User: A tryptophan sits in a strand of the target, bacterial PurS, a subunit of phosphoribosylformylglycinamidine synthase. How does a nanobody meet that site?

The target sequence: MARVVVDVMPKPEILDPQGQAVAKALPRLGFEGVTSVRQGKRFELEVDDAVDDATLAKIAETFLANPVIEDWVVRRVEP

The starting nanobody: QVQLQESGGGLVQAGDSLRLSCAASGRTDRIKTMGWFRQAPGKEREFVAGIILVNGRTHYADFVKGRFTISRDNVKNTVYLQMNSLKPEDTAVYYCAAIDELTSSYSESTFEYWGQGTQVTVSS

Folding the sequences together gives this model.
């Protein structure tokens, strides 16, 4: 078994309302100097050792991310 | 420990074609995604094209509009940028970049390894 992480973020040009809400709230809570916030998703997968990079890229692109509005990054976690 | 060397730049006229090459050396087993960026004088470096080496999946900036094609030769550890129908606004230094991750992200900050660049000049 191997561990894989897939990080999914909205594309830079795509509105991220949850990140914007956080950025607006921070000054009102007394935190200064944060000029932007972007929120994403992290998937942690346990996969059979036979699962190759081509399969992982396909899972990320077709099932974990919406490729029209999101970017993804796949990495294998070393034990 | 990854070195990237671009080649193929030069001076051409509008409407001409050029083919850029980027040869990777060193720990090439550490490379999963490669791409091309460009920087015109006084401008920020911008994404042009990218490719995931394992499956050949490509991505292009909107300004490319079918004029440029990225391709790979995994045996030679080389990627290419075929640039057709060149315009004066394509004048820039073109950089090869690489990262040890599978990714669809086009951000300059995503890429870890960079070549020294090759100049492309398109006269009208």
């Amino acid at each position: 078994m191997a561990r894989v992480v897939v990080d999914v973020m909205p594309k830079p040009e795509i509105l991220d309302p949850q990140g914007q809400a956080v950025a607006k709230a921070l000054p009102r809570l007394g935190f200064e100097g944060v000029t932007s916030v972007r929120q994403g998703k992290r998937f942690e997968l346990e996969v059979d050792d036979a699962v190759d990079d081509a399969t992982l890229a396909k899972i990320a692109e077709t099932f974990l991310a919406n490729p029209v509005i999101e970017d993804w990054v796949v990495r294998r976690v070393e034990p | 420990q990854v070195q990237l060397q671009e080649s193929g730049g030069g001076l051409v006229q509008a409407g001409d074609s050029l083919r850029l090459s980027c040869a990777a050396s060193g720990r090439t087993d550490r490379i999963k995604t490669m791409g091309w960026f460009r920087q015109a004088p006084g401008k920020e470096r911008e994404f042009v094209a990218g490719i995931i080496l394992v499956n050949g999946r490509t991505h292009y900036a909107d300004f490319v509009k079918g004029r440029f094609t990225i391709s790979r030769d995994n045996v030679k550890n080389t990627v290419y940028l075929q640039m057709n129908s060149l315009k004066p606004e394509d004048t820039a230094v073109y950089y090869c970049a690489a990262i040890d991750e599978l990714t669809s992200s086009y951000s300059e900050s995503t890429f870890e390894y960079w070549g020294q660049g090759t100049q492309v000049t398109v006269s009208s």

Model: The nanobody's CDR3 runs along the strand carrying that tryptophan, W72, while CDR1 and CDR2 reach a neighboring helix bearing the target's D53 and E61. Numbering is sequential along each chain, not an antibody scheme. All structures and binding outcomes here are computed predictions, not measurements.

User: How does the nanobody mutation R57K look for binding?

Model: Promising: predicted binding improves, making this the best design so far. Lysine keeps the CDR2 arginine's salt bridge to the target's E61. Elsewhere, the binder's K32 now packs against the target's D53, and its L102 against W72, so the smaller cation may let the loops settle closer.

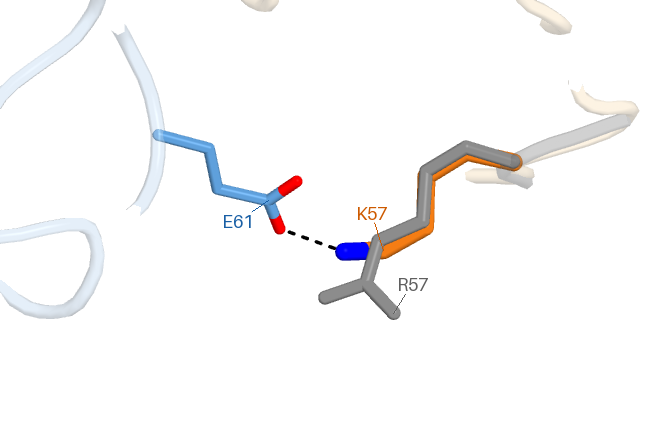
R57K beside the target's E61, with the old side chain gray, the new one orange and target residues blue. Dashes in these pictures mark polar contacts in a single prediction; the discussion ignores those that don't recur across predictions.

User: Does E101R/L102R represent an improvement?

Model: No, a large predicted regression, with no reliable bound arrangement. In CDR3, E101 lay against the target's V73 and R75, and L102 against D53, W72 and V74. Charge repulsion and lost hydrophobic packing are both plausible, but this pair cannot separate them.

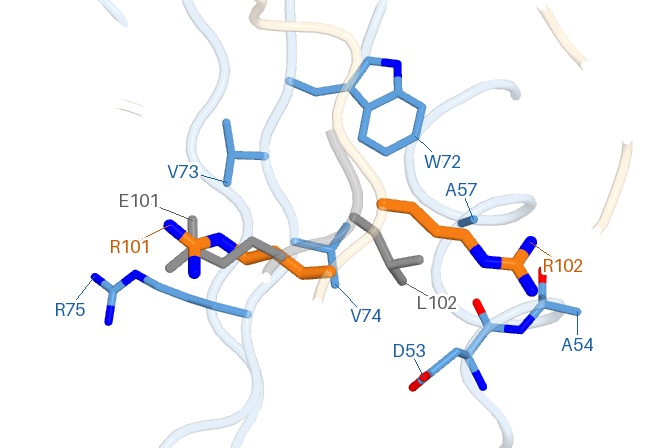
E101R/L102R near the target's D53, W72, V73, V74 and R75.

User: Tighter or looser binding after K32E/L102F?

Model: Far looser, the prediction says, and the nanobody finds no convincing placement. K32 in CDR1 formed a salt bridge with the target's D53, which glutamate would repel. Phenylalanine may also crowd the leucine's niche, so either mutation could be responsible.

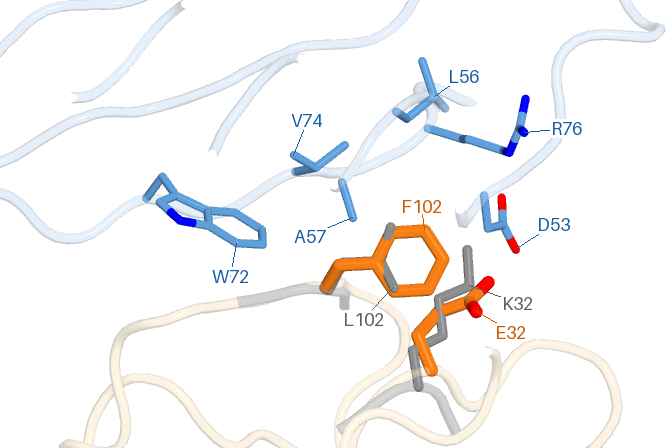
K32E/L102F near the target's D53, W72, V74 and R76.

User: Describe how L102R alone binds compared with the best design so far.

Model: It is predicted to bind much more weakly, without a dependable bound structure. This mutation therefore suffices to disrupt the modelled interface. Although the target's acidic D53 is close, the space beside W72 and V74 seems to favor a compact hydrophobic group over a long, charged one.

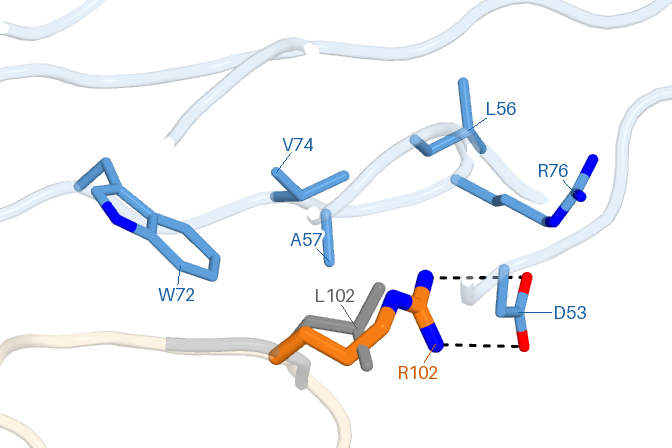
L102R among the target's D53, L56, A57, W72 and V74.

User: How does K57Y look?

Model: Poor; predicted binding deteriorates. Tyrosine rests against the target's K58, E61 and T62, and the binder's H59 gains a hydrogen bond to E61, but the salt bridge is gone. The binder also loses K32's packing on D53 and S104's hydrogen bond to D71. The new contacts apparently cannot replace a positive charge here.

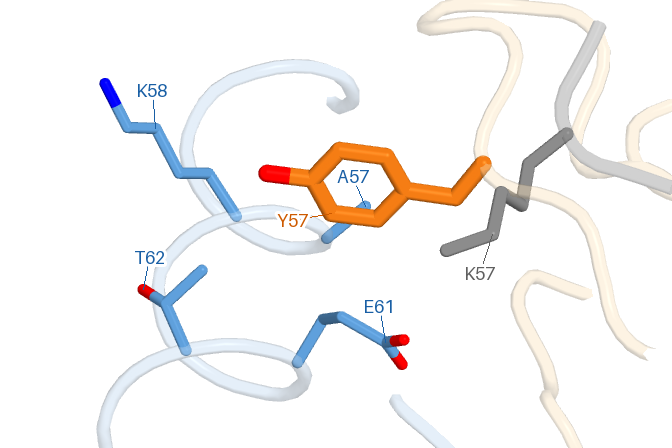
K57Y beside the target's A57, K58, E61 and T62.

User: Is I52F an improvement?

Model: No, a predicted regression. This CDR2 position touches the target's W72 with either side chain, but with phenylalanine the binder's L102 stops packing against the target's V74. The larger ring may nudge CDR3 out of place.

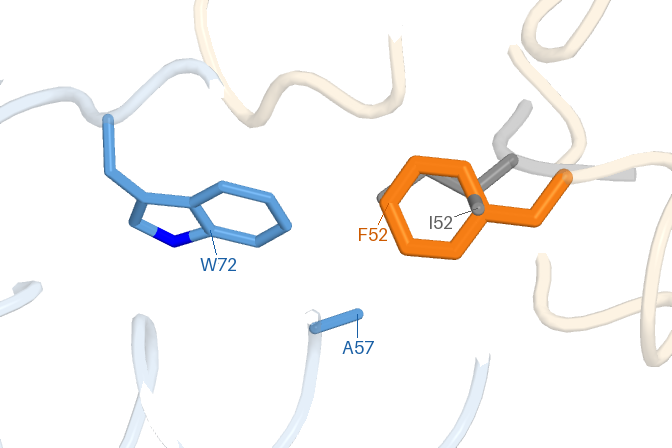
I52F near the target's A57 and W72.

User: Tighter or looser after L102A/S104R?

Model: Much looser in the prediction, with no trustworthy binding position. Alanine removes most of the leucine's packing surface, while arginine replaces a small serine that hydrogen-bonded to the target's D71 and W72. Either loss could matter.

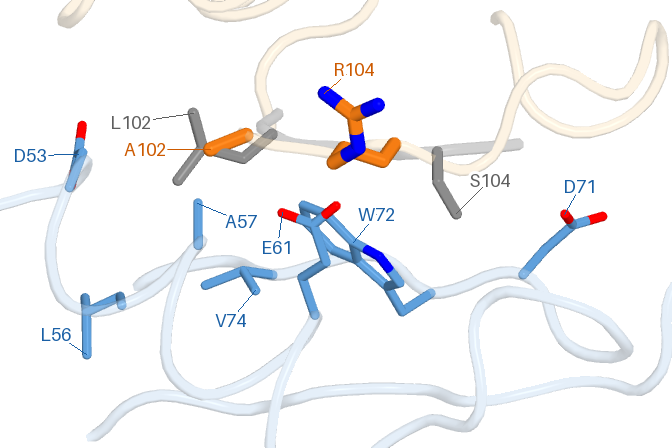
L102A/S104R near the target's D53, D71, W72 and V74.

User: How does T103L/S104P compare with the best design so far?

Model: It is expected to bind far more weakly, and no bound arrangement is credible. Both original residues hydrogen-bonded to the backbone of the target's W72. Leucine lacks threonine's hydroxyl, and proline lacks both a hydroxyl and a backbone NH, so together they probably undo the pairing with that strand.

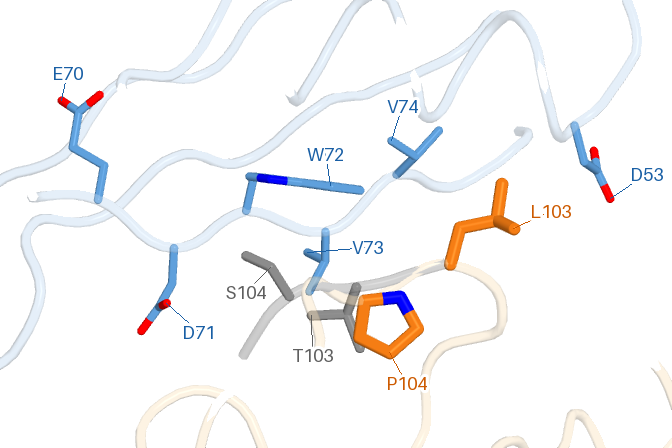
T103L/S104P along the target's D71, W72 and V73.

User: How does I52V look for binding?

Model: Poor; computed binding declines. Valine is one carbon shorter and no longer holds a consistent contact with the target's W72, or anything else on the target. With phenylalanine also unfavorable, the inference is that isoleucine reaches the ring without crowding its neighbors.

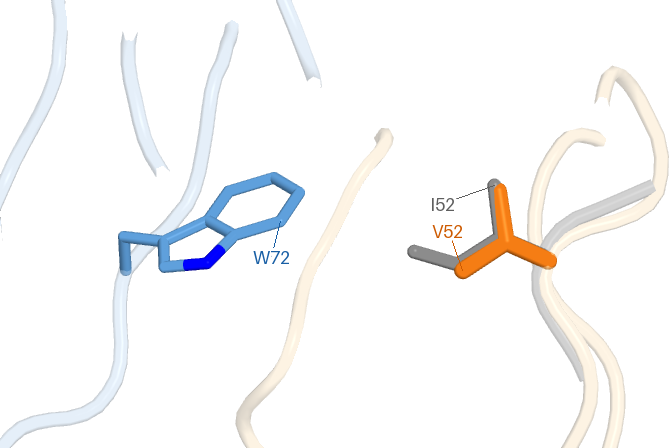
I52V beside the target's W72.

User: Does S104G improve binding?

Model: No, it brings a large predicted regression. Glycine keeps the backbone hydrogen bond to the target's W72 but loses serine's other hydrogen bonds to D71 and W72, and its packing. The binder's L102 also comes away from W72. Backbone pairing alone seems insufficient, and glycine's flexibility may add to the cost.

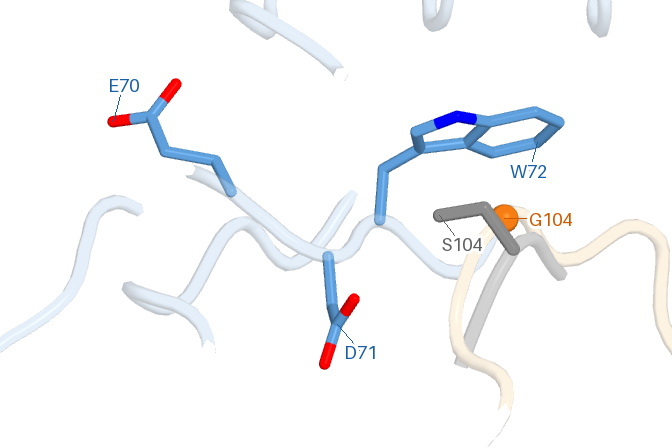
S104G beside the target's E70, D71 and W72.

User: Tighter or looser after E101M/S105N?

Model: Tighter, as predicted, so both mutations join R57K in the best design so far. Methionine keeps glutamate's contact with the target's V73 but not with R75, and asparagine lies against D71 as serine did. A nonpolar side chain may suit V73 better, but the contacts offer no clear explanation, and neither mutation can be credited alone.

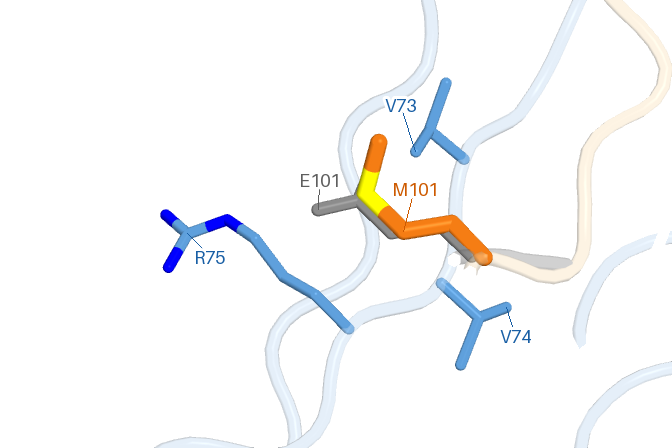
E101M near the target's V73, V74 and R75.

User: Describe how K32E/T103V binds relative to that design.

Model: Much more weakly, by prediction, with no reliable placement on the target. Glutamate again puts a negative charge where lysine paired with the target's D53. Valine mimics threonine's shape but has no hydroxyl for the W72 backbone. Both mutants containing K32E fare badly, though each carries another suspect mutation.

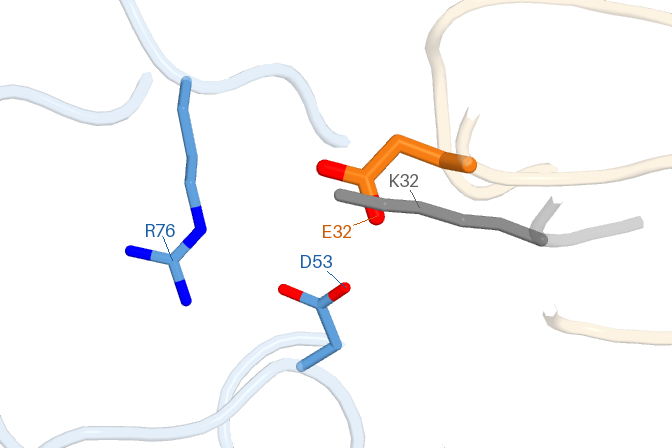
K32E near the target's D53 and R76.

User: How does L102I look?

Model: Poor; modelled binding weakens. Isoleucine still touches the target's D53 and W72 and keeps the backbone hydrogen bond to V74, but no longer packs against V74. The binder's M101 gains contact with the target's R75, evidently without compensating. Since the two side chains are isomers, branching seems to matter here as well as hydrophobicity.

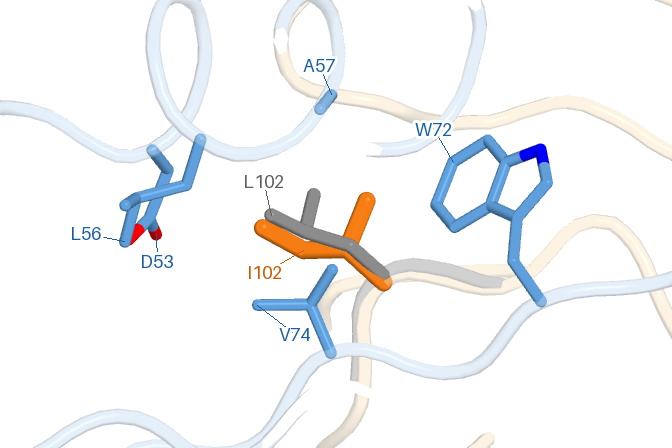
L102I among the target's D53, L56, A57, W72 and V74.

User: Is N55H/T103L an improvement?

Model: No, it is a large predicted step backward. CDR2 position 55 only grazes the target's A57, before and after. Leucine at 103 keeps the packing against V73 but loses the hydrogen bond to the W72 backbone, while the binder's M101 picks up R75. That lost bond is the likelier cause, though histidine may contribute.

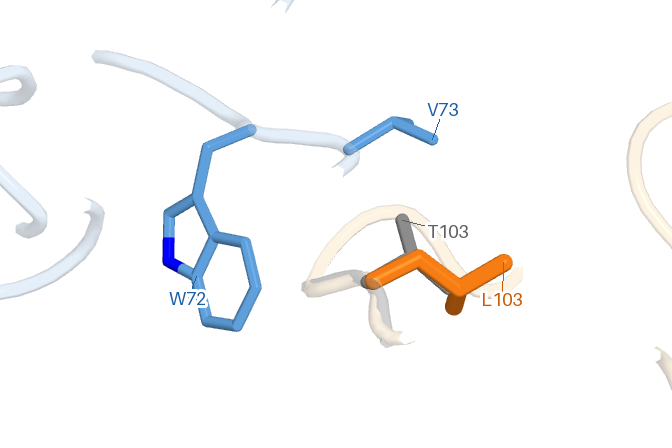
T103L beside the target's W72 and V73.

User: Tighter or looser after T103I?

Model: Looser, according to the prediction. Isoleucine also touches the target's V73 and gives up the hydrogen bond to W72. The binder's M101 and L102 gain contacts with the target's R75 and A57, respectively, but I52 leaves W72 and S104 loses its bond to D71. Threonine's hydroxyl seems to help align the loop, which would fit every replacement seen here.

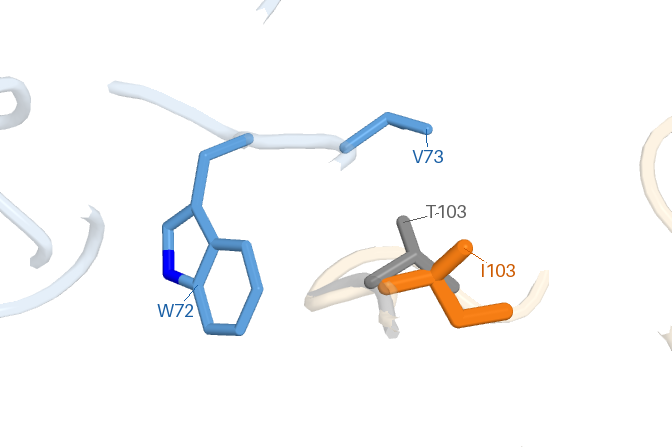
T103I beside the target's W72 and V73.

User: How does K57A/L102R compare with the best design so far?

Model: It is predicted to bind far more weakly, with no convincing complex. Alanine cannot form lysine's salt bridge to the target's E61, and arginine again replaces the leucine beside W72 and V74. L102R was already disruptive alone, so this says little about K57A.

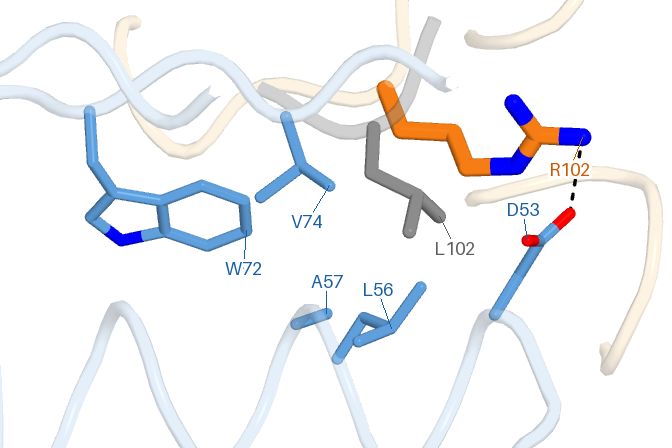
L102R among the target's D53, L56, A57, W72 and V74.

User: How does M101Y/T110L look for binding?

Model: Promising: predicted binding improves, and both mutations are kept. Tyrosine packs against the target's V73 and R75, where methionine reached only V73. An aromatic ring can cover a valine and lie along an arginine, which may explain the gain. However, L110 in CDR3 now brushes V73, where threonine had no consistent contact, so it may share the credit.

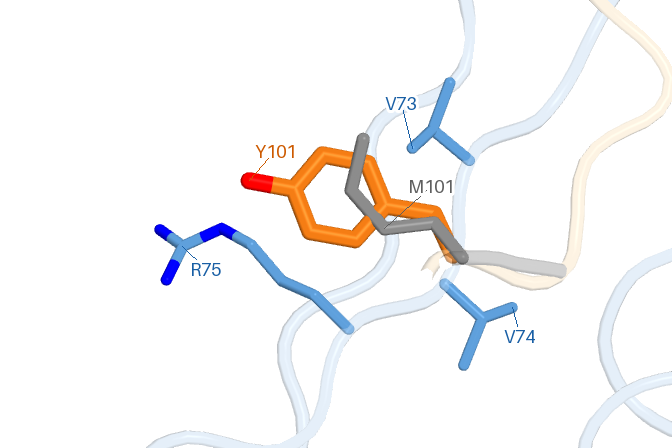
M101Y near the target's V73, V74 and R75.

User: Which design comes out best overall?

Model: That last mutant, which is R57K/E101Y/S105N/T110L relative to the starting nanobody. Its predicted binding is far better than at the start, though the modelled interface is only moderately certain.

Its sequence: QVQLQESGGGLVQAGDSLRLSCAASGRTDRIKTMGWFRQAPGKEREFVAGIILVNGKTHYADFVKGRFTISRDNVKNTVYLQMNSLKPEDTAVYYCAAIDYLTSNYSESLFEYWGQGTQVTVSS

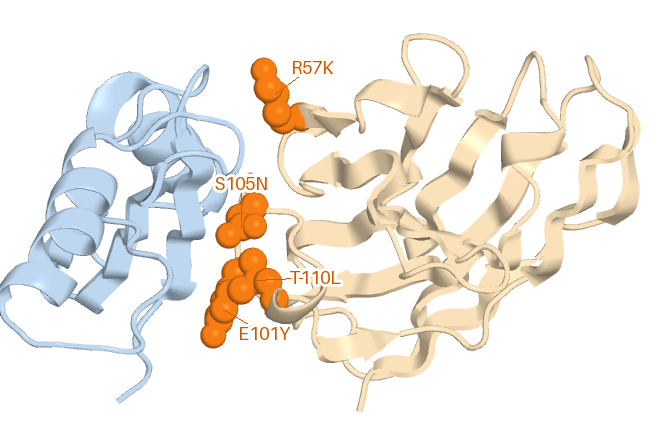
The whole final complex, with the target pale blue, the binder pale orange and side chains that differ from the start as orange spheres.

User: What does this target want from a binder?

Model: The predictions favor a CDR3 that pairs with the target's strand from D71 to V74. Binder positions 102 to 104 carry that pairing: leucine at 102 to pack against D53, W72 and V74, then threonine and serine, small residues whose hydroxyls can hydrogen-bond to the strand. Isoleucine at 52 appears to be the right size to meet W72 from CDR2.

Around that core, they favor positive charges facing the target's acids. Lysine does best of the residues tried at 57, opposite E61, and the binder's K32 pairs with D53, although its role is never isolated. The final model also shows the binder's R30 pairing with E78, and its V54 resting on D53 and A54, both untested. Gains come at the edges, with tyrosine at 101 over V73 and R75, asparagine at 105 and leucine at 110, all introduced in paired mutations.

The predictions argue against arginine or altered branching at 102, losing the hydroxyl at 103 or 104, a larger or smaller side chain at 52, and removing the positive charge at 57 or, less certainly, reversing it at 32.